# Designing an antibody against holo-[acyl-carrier-protein] synthase

The target is holo-[acyl-carrier-protein] synthase from a Marinimicrobia bacterium.

Target sequence: MTSNFFIGTDIVQVERIQLLLDKQKDQFINRIFTINESSYCLSKANPAIHFAGRFAAKESIKKALYSANQIQSLEFNKIEILSMDNGAPYIKAIEGISFKELKISISHESNYAIAMAMVLL

Starting Fv, with VH and VL each numbered sequentially: VH: QVQLVQSGAEVKKPGASVKLSCKASGFKHKGDRLSWVRQAPGQGLEWMGEILFSPKMKNYAQKFQGRVTITADTSTSTAYMELSSLRSEDTAVYYCARVELPHPDERGPKQGFIIDSWGQGTLVTVSS VL: DIQMTQSPSSLSASVGDKVTITCHASQGFYDDLAWYQQKPGKAPKPLIYAAFILQSGVPSRFSGGGSGADYTLTISSLQPEDFATYYCQQTFLSSYTFGQGTKVEIK

All structures and binding outcomes here are computed predictions, not measurements.

## Mutant 1

What does VH N59Q + VL F92R do to the starting design?

Prediction: The modelled interaction gets weaker, so the start remains the baseline. VH N59 only grazes target I35, while VL F92 lies against target K92 and forms a backbone hydrogen bond with it. Arginine may repel that lysine, but the mutant cannot be placed reliably, so its contacts are unknown.

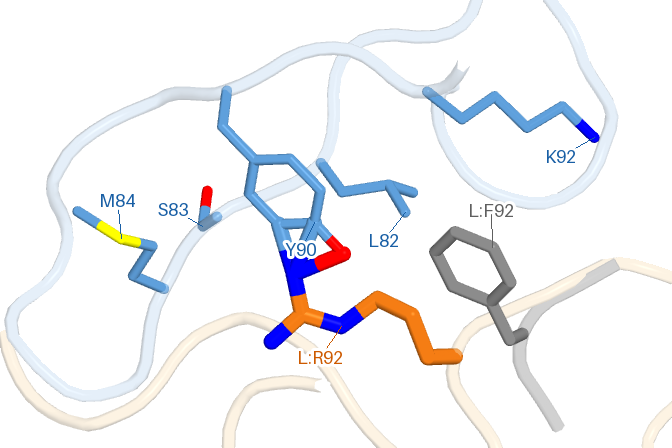
VL F92R is shown with the old side chain gray, the new one orange and target residues, including Y90 and K92, blue. Dashes in these pictures mark polar contacts in a single prediction; the description keeps to bonds found in a majority of the models.

## Mutant 2

How does VH E50W + VL F92E fare?

Prediction: It comes out far behind, with no dependable binding geometry. Tryptophan may be too bulky where VH E50 meets target I35. Both charges at VL 92 accompany a loss, suggesting that the nonpolar ring matters more than charge.

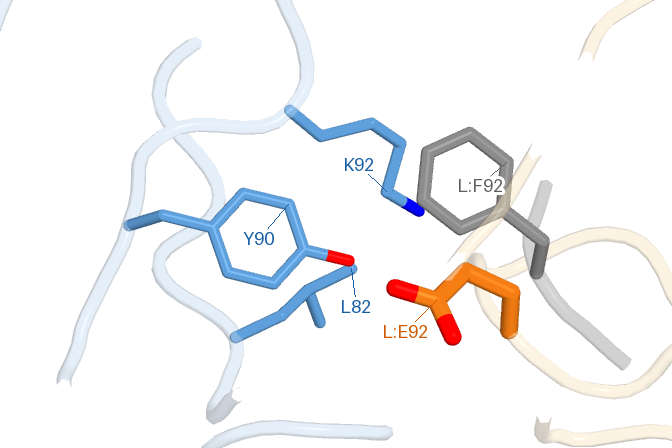
VL F92E is overlaid on the baseline pose near target L82, Y90 and K92.

## Mutant 3

What follows from VH L52T + VH Q111T?

Prediction: The pair is predicted to be strongly deleterious. VH L52 skims target S38, S39 and L42, while VH Q111 contacts target L82 and hydrogen-bonds to target Y90. The new contacts are uncertain, but threonine may lack the reach.

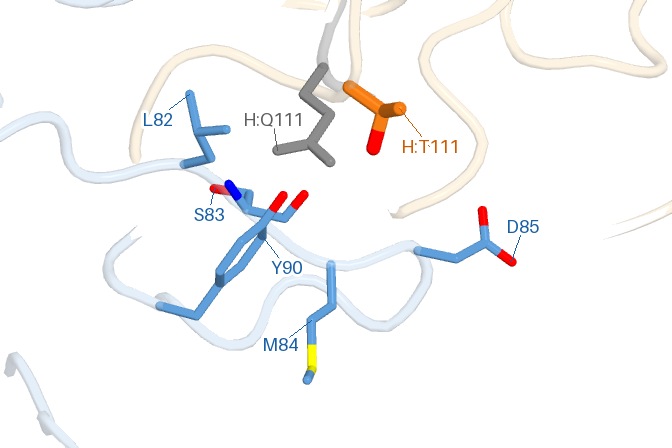
VH Q111T is overlaid on the baseline pose near target L82, M84 and Y90.

## Mutant 4

Where does VH G31D + VL Y96R stand?

Prediction: It falls far behind and has no reliable placement. VH G31 brushes target L42, an unpromising neighbour for a charge, and VL Y96 hydrogen-bonds to target N36, which arginine may not reproduce. Either change could be responsible.

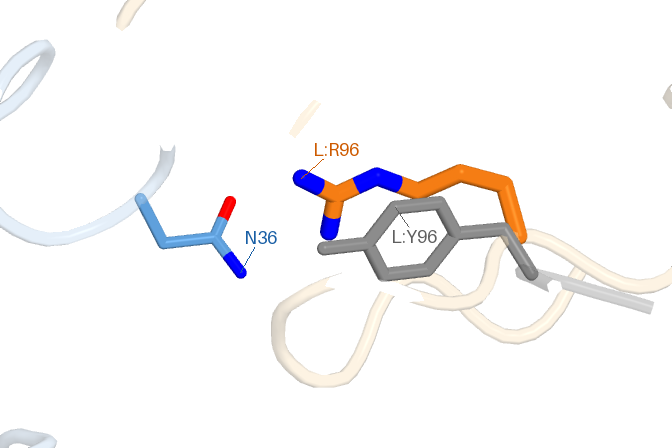
VL Y96R is overlaid on the baseline pose beside target N36.

## Mutant 5

What is the effect of VH R33Y + VH P104D?

Prediction: The modelled interaction gets much weaker, leaving the pose unresolved. VH P104 has only glancing contact with target K44, whereas VH R33 rests on target I35 and hydrogen-bonds to target N36. Losing arginine's flexible hydrogen-bond donor seems the likelier cost.

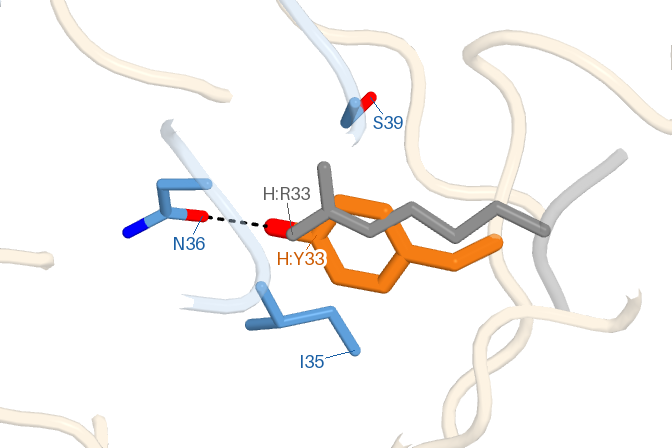
VH R33Y appears with target I35, N36 and S39.

## Mutant 6

How does VH P55E + VL F92H compare with the baseline?

Prediction: It comes out far behind, and its contacts cannot be assigned. VH P55 sits against target D26 and I29, so glutamate would plausibly face a like charge. Histidine keeps a ring at VL 92, but a smaller, more polar one.

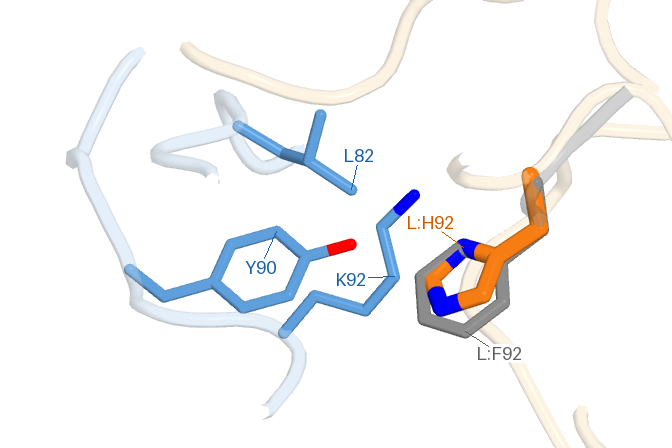
VL F92H is overlaid on the baseline pose near target L82, Y90 and K92.

## Mutant 7

What happens with VH L52D + VH P109Y?

Prediction: The modelled interaction weakens sharply, and no trustworthy complex emerges. Aspartate would bring charge near target L42, and tyrosine may not fit where the compact VH P109 meets target Y40.

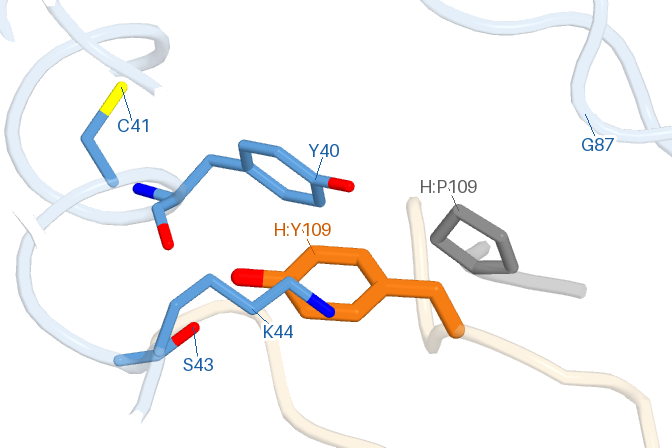
VH P109Y is overlaid on the baseline pose near target Y40, S43 and K44.

## Mutant 8

How does VH R33Y + VH P55I fare?

Prediction: These changes are predicted to be strongly deleterious. The pose is uncertain, but tyrosine may again forfeit the bond to target N36. Isoleucine could suit target I29, yet lacks proline's restraint on the loop.

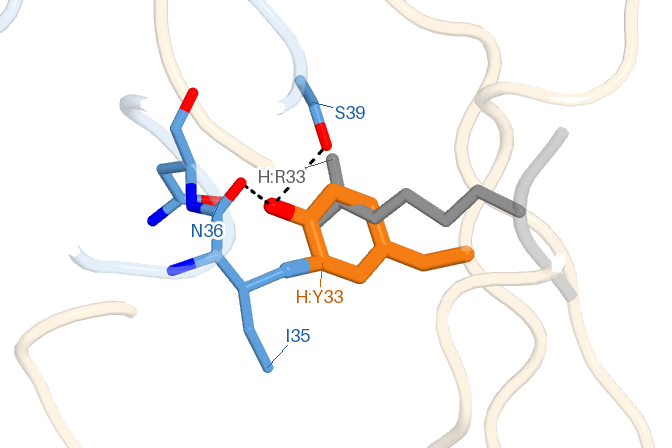
VH R33Y is drawn beside target I35, N36 and S39.

## Mutant 9

What does VH N59Y + VL Y30R do?

Prediction: The mutant lands far behind, without a credible pose. VH N59 only brushes target I35, as VL Y30 does target Y90. Such light contacts do not explain so large a loss.

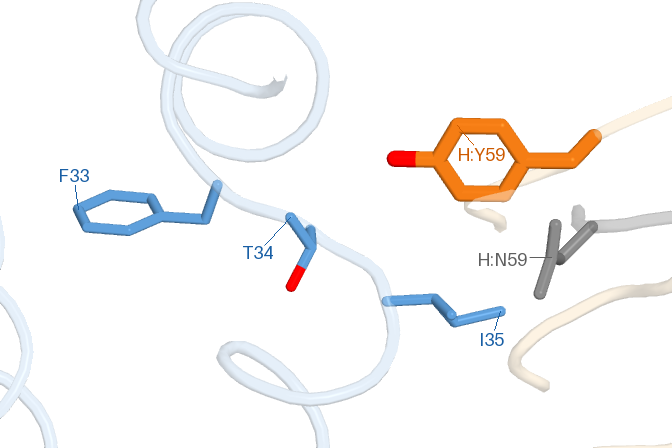
VH N59Y appears with target F33, T34 and I35.

## Mutant 10

What follows from VH G31D + VH S54D?

Prediction: The modelled interaction gets much weaker. Both original residues graze target L42. The new arrangement is unclear, but two carboxylates near one leucine might repel each other and be poorly hydrated.

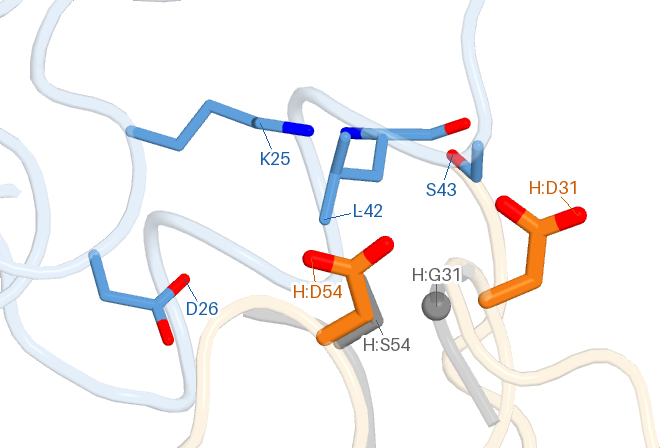
VH G31D + VH S54D is overlaid on the baseline pose near target D26, L42 and S43.

## Mutant 11

Where does VH V99L + VH P109K stand?

Prediction: It comes out ahead of the start and becomes the baseline. VH 109, in CDR-H3, trades packing against target Y40 for a backbone-to-backbone hydrogen bond with target D85. Removing proline may free the backbone, though the loss with tyrosine in mutant 7 suggests that the side chain or partner change also matters.

Neither residue at VH 99 contacts the target consistently. Elsewhere, VH L52 gains packing with target I35 and VH F113 with target N36, while VH L101 loses it with target S39. Neither change can be credited alone.

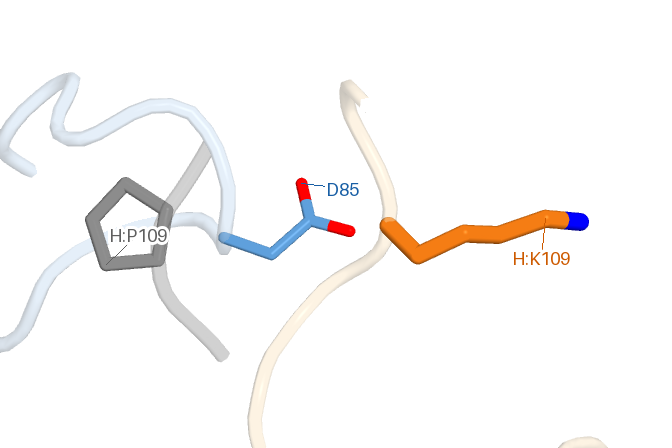
VH P109K appears beside target D85, with the old binder overlaid on the new pose.

## Mutant 12

What is the effect of VH M57N + VH N59F?

Prediction: It falls far behind the new baseline and cannot be placed with confidence. VH M57 spans target N30, T34 and I35, a surface that short, polar asparagine probably covers poorly. Phenylalanine may crowd the spot where VH N59 grazes target I35.

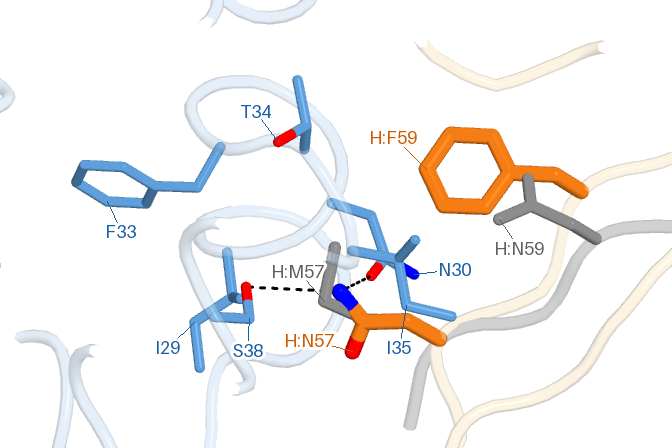
VH M57N + VH N59F appears with target N30, T34, I35 and S38.

## Mutant 13

How does VH R33V + VH N59L fare?

Prediction: The pair is predicted to be strongly deleterious, with no settled pose. In the baseline, VH R33 hydrogen-bonds to target N36, S39 and the backbone of I35, which valine's side chain cannot do. That probably outweighs altering the faint contact of VH N59 with target I35.

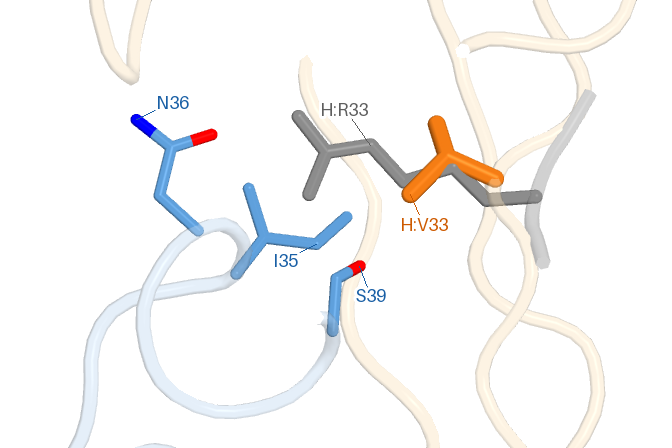
VH R33V is overlaid on the baseline pose near target I35, N36 and S39.

## Mutant 14

What happens with VH R107P + VH Q111L?

Prediction: The modelled interaction gets stronger, and both changes join the baseline. VH Q111 rests only against target D85 at this stage, whereas leucine also reaches target Y40 and M84, plausibly suiting their nonpolar surfaces. VH K110 gains contact with target M84 too. VH 107 just skims target D85 before and after, though proline might help by stiffening the loop.

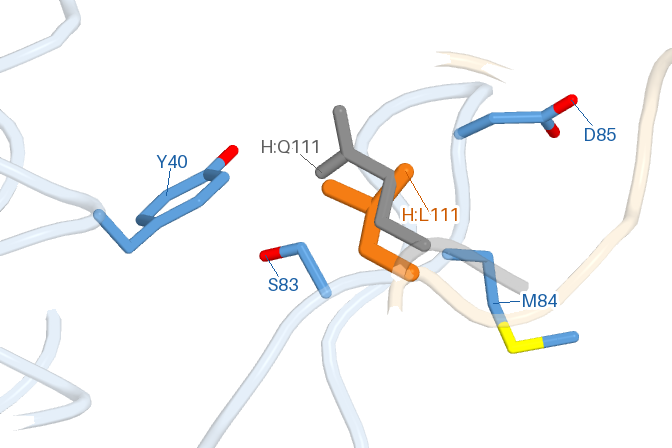
VH Q111L appears with target Y40, M84 and D85.

## Mutant 15

How does VH G31S + VH L101F compare with the baseline?

Prediction: It comes out far behind. The backbone hydrogen bond from VH G31 to target S39 gives way to faint contact with target S39 and S43. VH 101 leaves target Y40 and merely grazes target N36.

Backbone bonds from VH K56 to target D26 and VH G108 to target D85 also vanish, as does VH L52 packing with target L42. Although VH P55 gains target D26 and VH M57 gains target I29, the added bulk seems to unseat the loops.

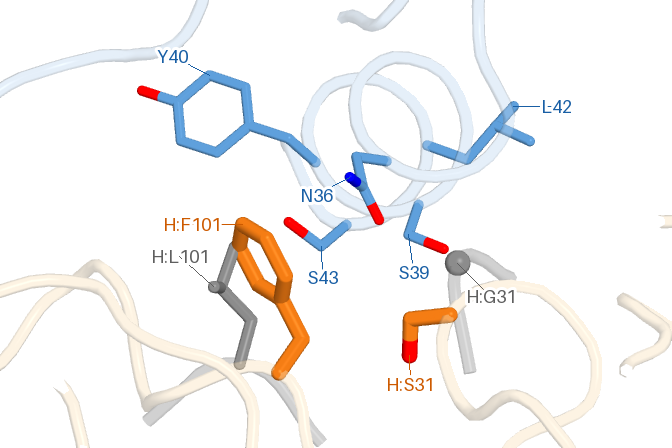
VH G31S + VH L101F appears with target N36, S39, Y40 and S43.

## Mutant 16

What does VH P55T + VH K110P do?

Prediction: The modelled interaction weakens greatly. Threonine keeps the contact with target I29, while proline at VH 110 keeps target Y90 but loses target M84. VH R33 exchanges its hydrogen bond to target S39 for packing, VH L52 slides from target L42 to S38 and S39, and VH K56 loses its backbone bond to target D26. Removing one proline and adding another may reshape both loops.

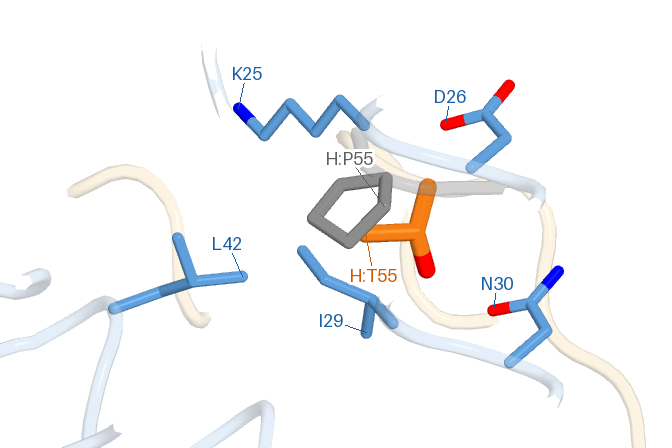
VH P55T appears with target D26, I29 and N30.

## What the predictions favor

The best design is mutant 14, carrying VH V99L + VH R107P + VH P109K + VH Q111L. It comes out far ahead of the start in the prediction, with moderate confidence in its interface.

Final sequence: VH: QVQLVQSGAEVKKPGASVKLSCKASGFKHKGDRLSWVRQAPGQGLEWMGEILFSPKMKNYAQKFQGRVTITADTSTSTAYMELSSLRSEDTAVYYCARLELPHPDEPGKKLGFIIDSWGQGTLVTVSS VL: DIQMTQSPSSLSASVGDKVTITCHASQGFYDDLAWYQQKPGKAPKPLIYAAFILQSGVPSRFSGGGSGADYTLTISSLQPEDFATYYCQQTFLSSYTFGQGTKVEIK

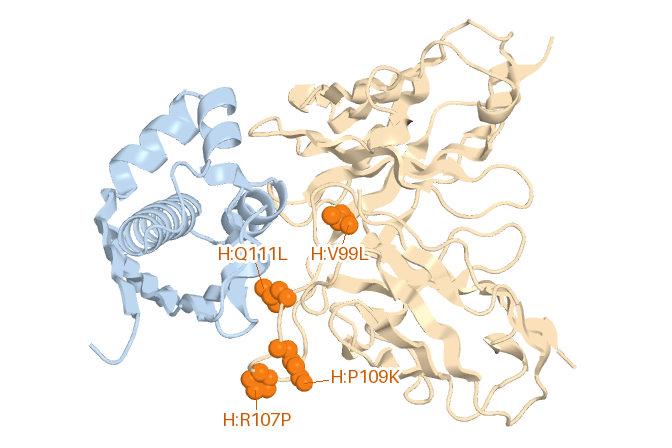
The final complex shows the target pale blue, the binder pale orange and the changed side chains as orange spheres.

Around target I35, N36 and S39, the predictions favor a long hydrogen-bond donor, VH R33, supported by VL Y96 and by packing from VH E50, L52, M57 and F113. Compact VH G31 and P55 lie at target S39 and I29, and aromatic VL F92 meets target K92, which also forms a salt bridge with VL D32.

Both predicted gains come from paired changes in CDR-H3. The favored loop offers backbone hydrogen bonds to target D85 from VH G108 and K109, and covers target Y40, M84 and Y90 with the aliphatic chains of VH L101, K110 and L111.

The predictions disfavor replacing VH R33, placing acids near target L42, adding bulk at VH 31, 50, 59 or 101, removing VH P55, and putting polar residues at VH 52, VH 57 or VL 92. Because every change is tested in a pair, these single-position preferences remain inferences.